The target was a coiled coil domain-containing protein from Chromatiales, and the sequence used may represent only one of its domains. The site lay on a helical surface rich in acidic and basic side chains. The binder was a 124-residue nanobody, numbered sequentially along its chain rather than by an antibody scheme. All structures and changes in binding were computed, not measured.

Target sequence: MNDTSARERFIASTKERLDQLNAEIDKLEARADEVRAESRRKLDAQREEMQQRRDELEKKLREVRAASEAQFDKLKLEAEHAWKAFRNSVNYFRSHFK

Starting nanobody: EVQLVESGGGLVRAGGSLRLSCAASLRDFEGVSFAVGWFRQDPGKEREFVAAIYWSSDITSYPDSVKGRFTISKDNARNAVYLQMNNLKPEDTAVYYCAVRRYGSTRAKGYQYWGQGTQVTVSS

Backbone model:
């Protein structure tokens, strides 16, 4: 399996997982009236954190796509870290909803 | 820049069907996750979500008011999105808009790019 094929598969898989989390975020945002009372003040800050983590992941994916073969393994690991940070921020965002 | 052009609207009797099309210039979204959606609006009201498709996964979403009657689909080669509307009711009468959702919006429900709209009128 060559690095180009592995890179393409990694990017495609990560975009699919991004779609899944983004769809979940959209469902949560449609439930604005179901936000727990103690969470209302936090929600905007957590939304901003989640957006920042998503932006960082997207930047890493663009870097992975542009990477040389020598850079791919390192940038893939960085993208996986960014993915986990984004996923964790979505999980915390979800916790503010009933 | 994102450009969206809707077509396929018209007048139809209750119980009938229409298929809306959205021709989209989506080149700027290469390498990122995005969704294309349909919204509708009555005069004087807020736009109402009708359907979305997430481009990389084909995940779809519908509110209960249209679930089972409306189907969103896409054609990757043509960069087109379709809304098949079956068993139409007078309350489906509205201007229908195609829209694209990008990351980074503080209005998580907000779509950033919109078409001009196409009128759907369902007569009783």
């Amino acid at each position: 399996m060559n690095d180009t094929s592995a890179r393409e598969r990694f990017i495609a898989s990560t975009k699919e997982r991004l779609d899944q989390l983004n769809a979940e975020i959209d469902k949560l945002e449609a439930r604005a009236d179901e936000v727990r009372a103690e969470s209302r003040r936090k929600l905007d800050a957590q939304r901003e954190e989640m957006q920042q983590r998503r932006d960082e992941l997207e930047k890493k994916l663009r870097e992975v796509r542009a990477a040389s073969e020598a850079q791919f393994d390192k940038l893939k690991l960085e993208a996986e870290h960014a993915w986990k940070a984004f996923r964790n921020s979505v999980n915390y965002f979800r916790s503010h909803f009933k | 820049e994102v450009q969206l052009v809707e077509s396929g609207g018209g007048l139809v009797r209750a119980g009938g069907s229409l298929r809306l099309s959205c021709a989209a210039s989506l080149r700027d979204f290469e390498g990122v996750s995005f969704a294309v959606g349909w919204f509708r609006q009555d005069p004087g009201k807020e736009r109402e979500f009708v359907a979305a498709i997430y481009w990389s996964s084909d995940i779809t979403s519908y509110p209960d008011s249209v679930k089972g009657r409306f189907t969103i689909s896409k054609d990757n080669a043509r960069n087109a999105v379709y809304l098949q509307m079956n068993n139409l009711k007078p309350e489906d009468t509205a201007v229908y808009y195609c829209a694209v959702r990008r990351y980074g919006s503080t209005r998580a429900k907000g779509y950033q790019y919109w078409g001009q709209g196409t009128q759907v009128t369902v007569s009783s």

Each variant was compared with the parent sequence, the best design up to that point. Mutations were always in the binder, and the residues named as their contact partners belonged to the target.

## p.Ala108Arg

Ala108, in CDR3, had no lasting contact with the target. Binding after p.Ala108Arg was predicted to be stronger, and the mutation was kept. The arginine found no stable partner either, although the binder's Ser33 exchanged hydrogen bonds to Asp19 and Asn22 for one to Glu58. Any benefit was presumably indirect.

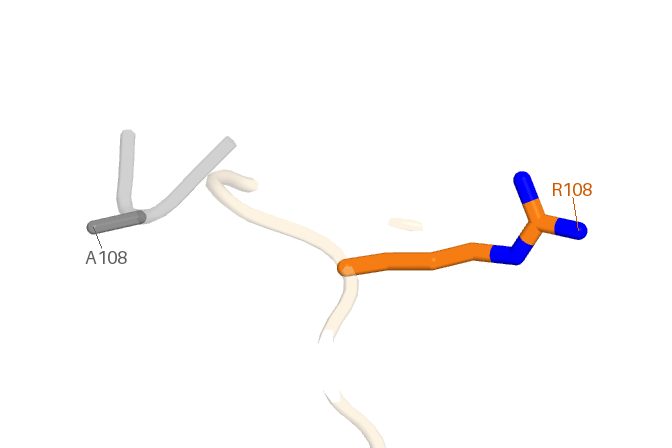
p.Ala108Arg, with the old side chain in gray and the new in orange; target residues, blue in the close-ups, are too distant to appear here. Only one of the repeated predictions is pictured each time, with dashes for its possible hydrogen bonds; the description keeps to bonds found in a majority of the models.

## p.Tyr54Leu

Tyr54, in CDR2, lay against Asp19 and Ala23 and hydrogen-bonded to Asp26. With p.Tyr54Leu applied, predicted binding fell sharply, and the variant was discarded. No reliable binding mode emerged. Leucine lacks both the flat ring and the hydroxyl, either of which may have mattered.

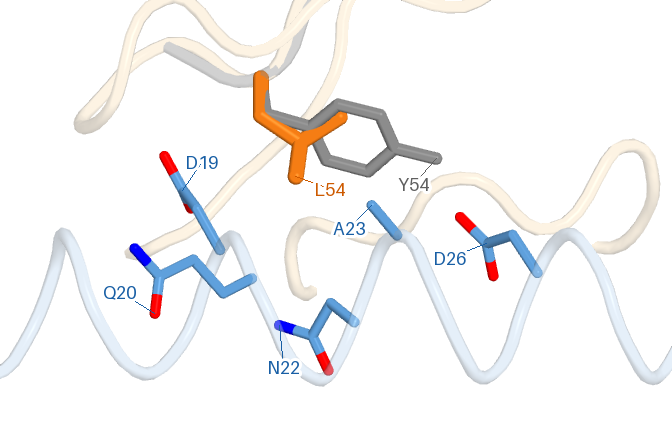
p.Tyr54Leu laid onto the parent's pose, near target Asp19, Ala23 and Asp26.

## p.Tyr103Asp

Tyr103, in CDR3, rested on Asn22 and Arg54 and hydrogen-bonded to Asp26. The mutation p.Tyr103Asp was expected to strengthen the complex and was carried forward. The binder repositioned: Asp103 formed a salt bridge with Arg62, while the binder's Val32 settled against Glu58, Leu61 and Arg62. These gains apparently outweighed the aspartate's closeness to the similarly charged Glu58.

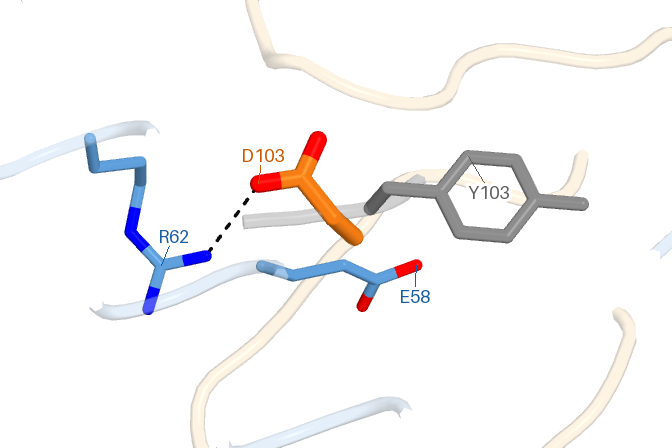
p.Tyr103Asp in the new pose, with target Glu58 and Arg62.

## p.Ser61Val

Ser61, in CDR2, touched Ala23 and hydrogen-bonded to Asp26. There was reason to expect that p.Ser61Val made binding much weaker, so it was rejected. Valine contacted Ala23 and Lys27 but could not form the hydrogen bond. A branched, nonpolar group probably fitted poorly among these charged residues.

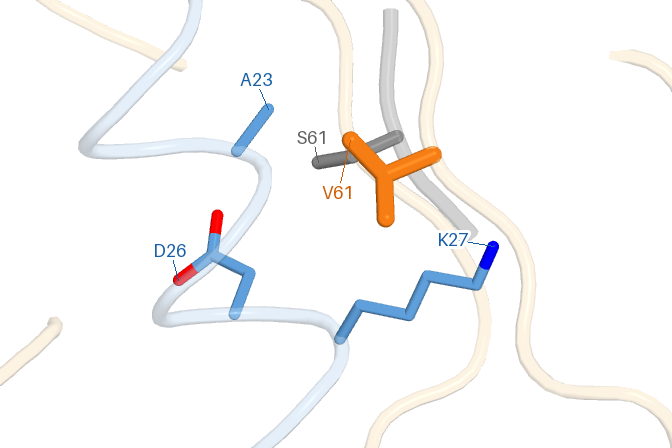
p.Ser61Val beside target Ala23, Asp26 and Lys27.

## p.Ser61Tyr

The same serine, adjoining Ala23 and Asp26, was next replaced by tyrosine. The model indicated that p.Ser61Tyr greatly weakened the interface, and serine was retained. The ring lay against Lys27, without either original contact. Together with the valine result, this suggested little tolerance for added bulk.

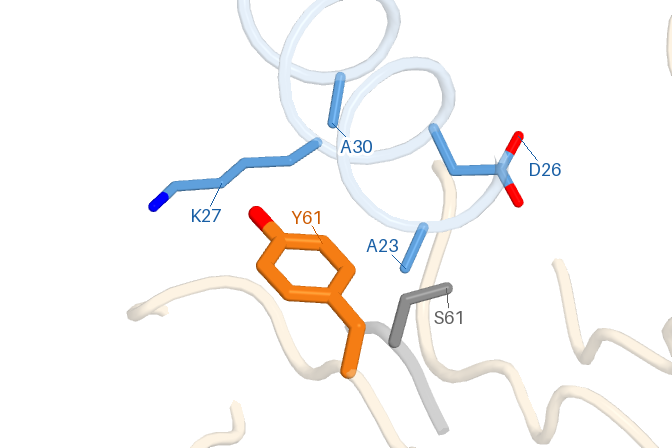
p.Ser61Tyr with target Ala23, Asp26, Lys27 and Ala30.

## p.Gly104Tyr

Gly104, in CDR3, only grazed Glu58 and Arg62. When p.Gly104Tyr was tried, modelled binding dropped steeply, and the parent sequence stood. Tyrosine reached Lys59 and Arg62, but the binder's Val32 lost contact with Glu58. The loop may have needed glycine's small size or backbone freedom.

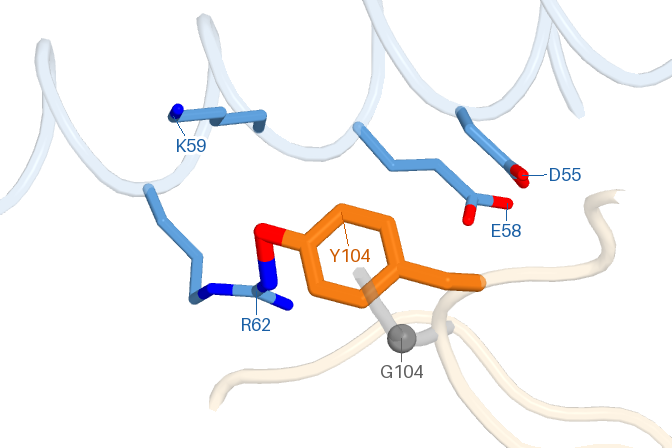
p.Gly104Tyr near target Glu58, Lys59 and Arg62.

## p.Ser56Phe

Ser56, in CDR2, made only marginal contact with Lys15 and Asp19. Predicted binding after p.Ser56Phe was stronger, and this variant became the parent sequence. The ring lay against Lys15, whose long aliphatic stem offers a plausible nonpolar surface. Elsewhere, the binder's Arg101 gained a salt bridge with Asp55, although its Ser61 lost the hydrogen bond to Asp26.

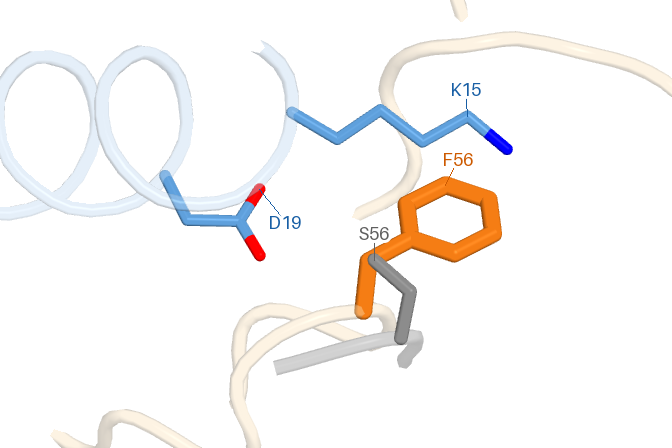
p.Ser56Phe with target Lys15 and Asp19.

## p.Gly31Arg

Gly31, in CDR1, formed a backbone hydrogen bond with Arg65. Introducing p.Gly31Arg sent predicted binding far down, and it was not kept. The binder moved, Arg31 scarcely reached Arg65, and the binder's Ser33 parted from Glu58. A long, positive side chain was probably hard to accommodate near another arginine.

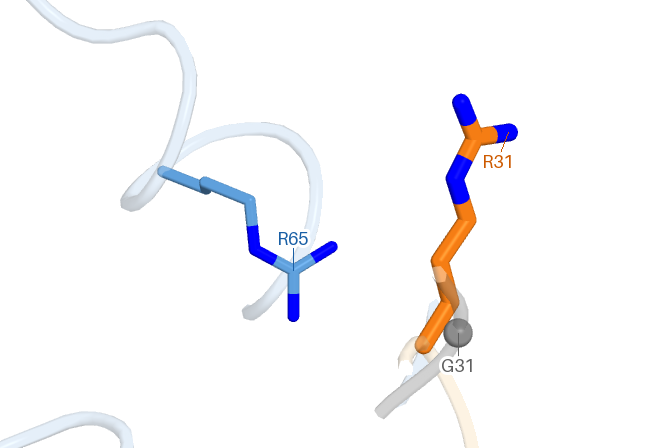
p.Gly31Arg and target Arg65.

## p.Ser33Asp

Ser33, in CDR1, sat against Glu58 and hydrogen-bonded to it. The mutation p.Ser33Asp was expected to weaken the complex greatly and was set aside. Aspartate formed a salt bridge with Lys15, but came close to the acidic Asp19 and gave up Glu58. The new ion pair apparently could not compensate.

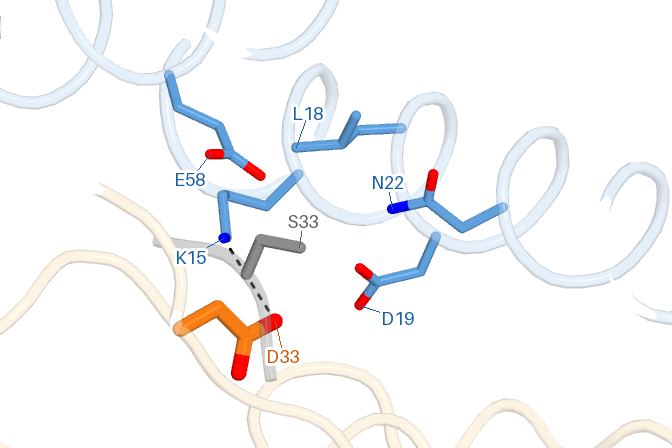
p.Ser33Asp among target Lys15, Asp19 and Glu58.

## p.Gly110Tyr

Gly110, in CDR3, lightly brushed Gln51. The calculations gave reason to expect weaker binding with p.Gly110Tyr, so glycine remained. Tyrosine hydrogen-bonded to Asn22 and also lay against Asp26 and Arg54. These added contacts did not explain the decline; a cost to loop conformation was one possibility.

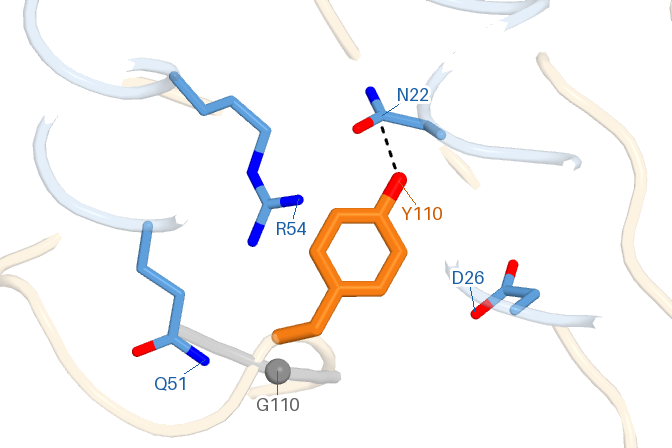
p.Gly110Tyr with target Asn22, Asp26, Gln51 and Arg54.

## p.Arg101Gln

Arg101, in CDR3, formed salt bridges with Asp55 and Glu58 while lying against the like-charged Arg54. According to the model, p.Arg101Gln severely weakened the interface, and it was rejected. In a displaced pose, glutamine merely grazed Asp26, and the binder's CDR1 lost its backbone bonds to Arg65. The acidic pair seemed to require a long, positive partner.

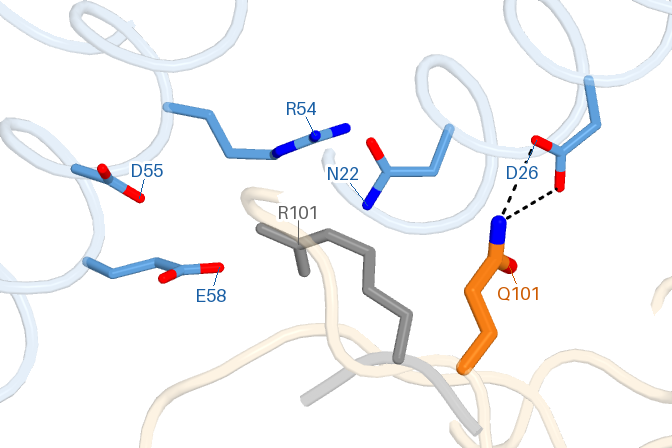
p.Arg101Gln near target Asp26, Arg54, Asp55 and Glu58.

## p.Tyr54Trp

Tyr54 now covered Asp19, Asn22 and Ala23 and still hydrogen-bonded to Asp26. On testing p.Tyr54Trp, computed binding fell heavily, and tyrosine was retained. Tryptophan covered the same residues but lacked the bond to Asp26, and the binder slid, losing its backbone bonds to Arg65. An aromatic ring alone appeared insufficient.

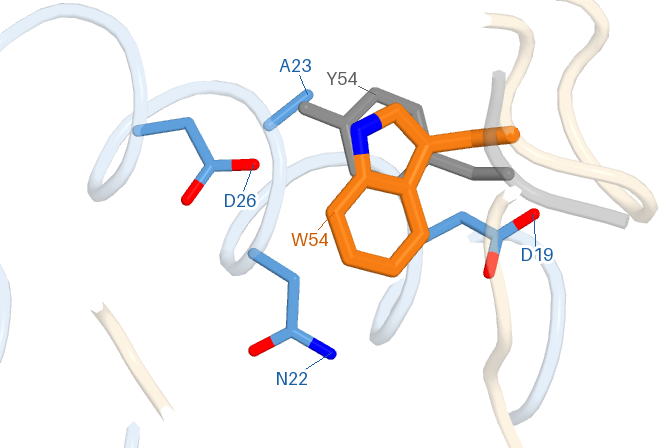
p.Tyr54Trp against target Asp19, Asn22, Ala23 and Asp26.

## p.Tyr111Pro

Tyr111, in CDR3, both lay against Asp26 and hydrogen-bonded to it. Binding after p.Tyr111Pro was predicted to be far weaker, leaving the parent sequence unchanged. Proline made no persistent contact, and the binding mode altered. Loss of the Asp26 interaction was the likely cause, perhaps compounded by proline's rigid backbone.

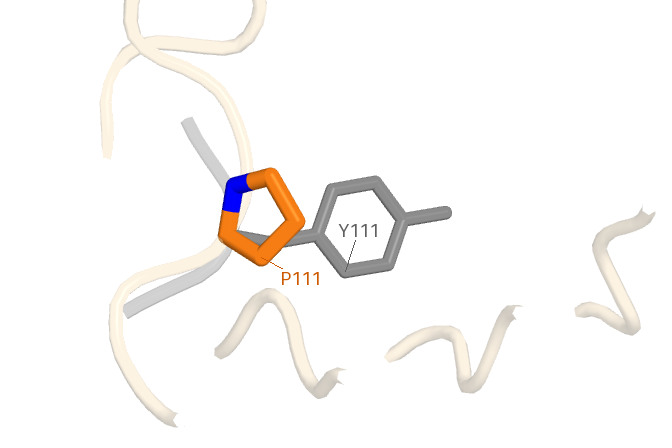
p.Tyr111Pro in the new pose, with no target residue close enough to draw.

## p.Tyr111Asp

The same tyrosine, a partner of Asp26, was then exchanged for aspartate. With p.Tyr111Asp in place, predicted binding went down markedly, and the variant was dropped. Asp111 did not engage the target, and the binder again moved. Aspartate is short and would repel Asp26, but the proline result suggested that losing tyrosine was the shared problem.

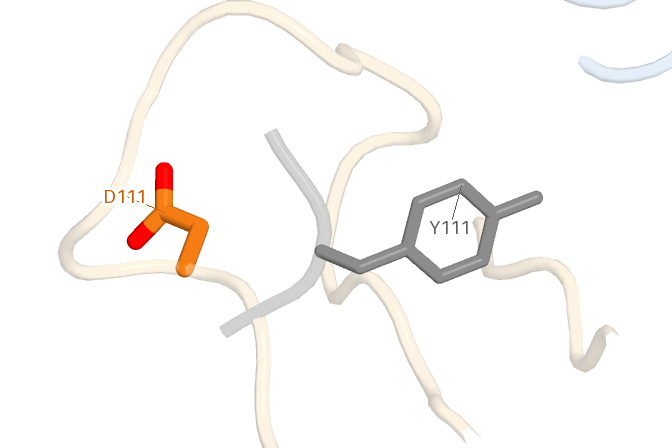
p.Tyr111Asp in the new pose, with no target residue within drawing range.

## p.Ser33Lys

Ser33, hydrogen-bonded to Glu58, was this time given a positive charge. The mutation p.Ser33Lys was expected to weaken the complex substantially and was not adopted. Lysine formed no stable contact, even with Glu58, and the binder's CDR1 lost its backbone bonds to Arg65. With both charges disfavored, the position appeared to suit a small, neutral hydrogen-bond donor.

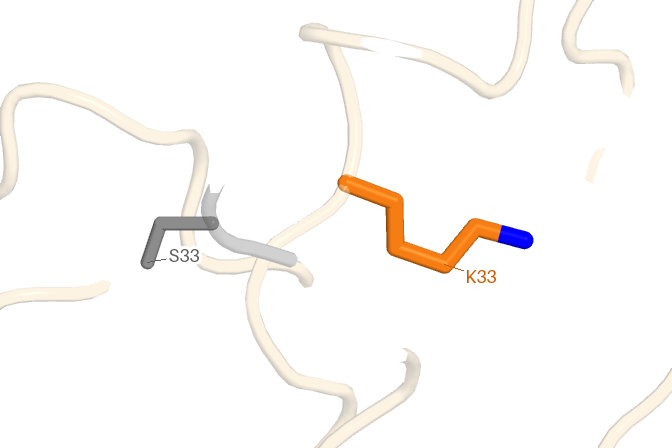
p.Ser33Lys in the new pose, with no target residue near enough to show.

## p.Arg108Asn

Arg108, in CDR3, had only a glancing contact with Gln51. There was reason to expect that p.Arg108Asn made binding neither appreciably stronger nor weaker, and arginine stayed. Asparagine had no consistent partner. The earlier gain at this position therefore probably did not depend on positive charge.

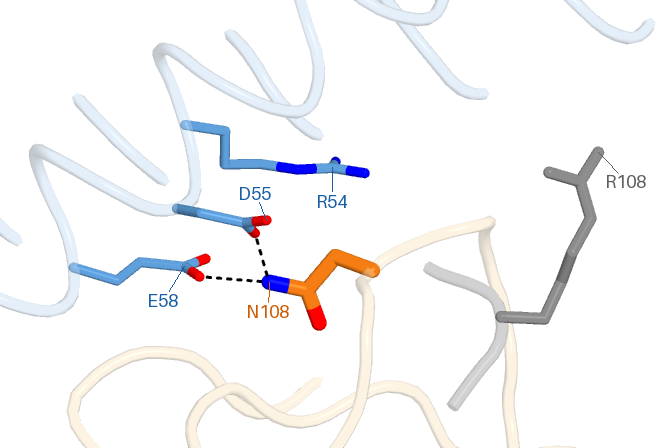
p.Arg108Asn in the new pose, near target Arg54, Asp55 and Glu58.

## p.Val32Trp

Val32, in CDR1, nestled among Lys15, Glu58, Leu61 and Arg62. The model suggested that p.Val32Trp weakened the interface considerably, and it was discarded. Tryptophan spread across Ile11, Thr14, Lys15, Leu18, Leu61 and Arg65, but the binder shifted, breaking the hydrogen bonds of its Gly31 and Ser33. The larger ring seemingly gained surface by displacing its neighbors.

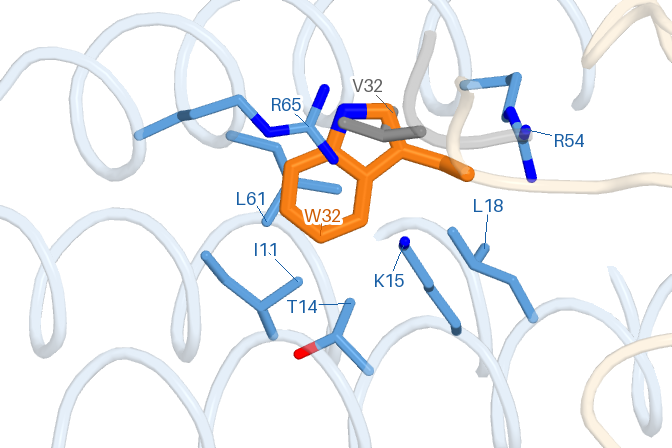
p.Val32Trp with target Ile11, Thr14, Lys15, Leu18, Leu61 and Arg65.

## p.Tyr54His

Tyr54, lying over Asp19, Asn22 and Ala23 and bonded to Asp26, was also changed to histidine. When p.Tyr54His was modelled, predicted binding dropped sharply, and the parent sequence was kept. No dependable complex was obtained. Histidine can hydrogen-bond but is shorter; like leucine and tryptophan, it presumably could not reproduce tyrosine's reach and geometry.

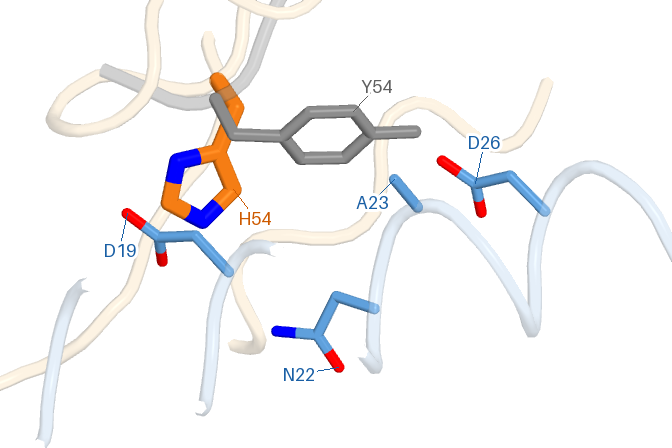
p.Tyr54His with target Asp19, Asn22, Ala23 and Asp26.

## p.Ile59Ser

Ile59, in CDR2, rested against Asp19 and Gln20. Binding after p.Ile59Ser was computed to be much weaker, and isoleucine was retained. Serine only skimmed Asp19, and the binder moved, losing CDR1 contacts with Lys15 and Arg65. Isoleucine's nonpolar bulk probably helped to seat the binder on the helix.

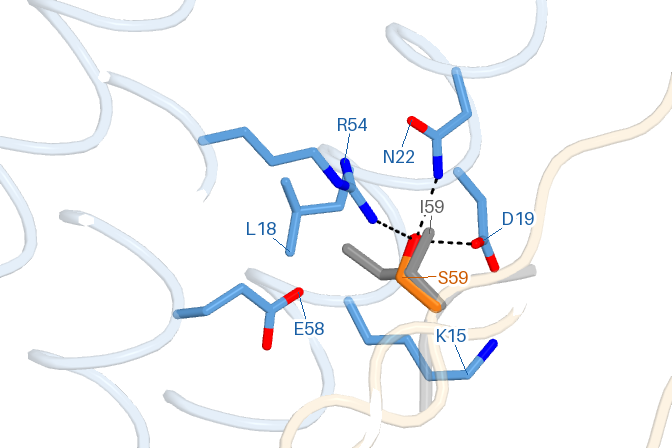
p.Ile59Ser in the new pose, with target residues including Lys15, Leu18 and Asp19.

## The final design and the target's preferences

The best design combined p.Ala108Arg, p.Tyr103Asp and p.Ser56Phe. It was predicted to bind far better than the starting nanobody, with a confidently modelled interface.

Final nanobody: EVQLVESGGGLVRAGGSLRLSCAASLRDFEGVSFAVGWFRQDPGKEREFVAAIYWFSDITSYPDSVKGRFTISKDNARNAVYLQMNNLKPEDTAVYYCAVRRDGSTRRKGYQYWGQGTQVTVSS

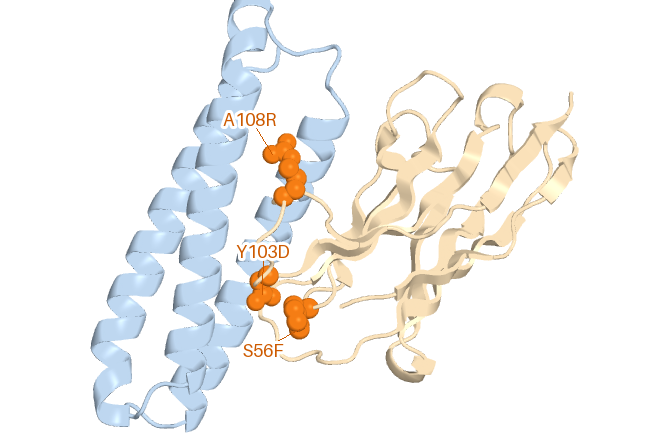
The whole final complex, with the target in pale blue, the binder in pale orange and the side chains that differ from the start as orange spheres.

The predictions favored tyrosines at binder positions 54 and 111, both hydrogen-bonded to the target's Asp26. They also favored complementary charges in CDR3, with Arg101 facing the target's Asp55 and Glu58, and Asp103 facing its Arg62. Nonpolar contact was best supplied by an aromatic ring at 56 against the target's Lys15, isoleucine at 59 over its Asp19 and Gln20, and a compact valine at 32 beside its Leu61.

Small residues were preferred elsewhere in the binder: glycine at 31, whose backbone bonded to the target's Arg65; serine at 33, paired with its Glu58; serine at 61; and glycines at 104 and 110. Position 108 accepted arginine or asparagine about equally. The predictions argued against enlarging the small residues, charging position 33 or replacing either tyrosine at Asp26, and against assuming that extra contacts would help when they disturbed those already in place.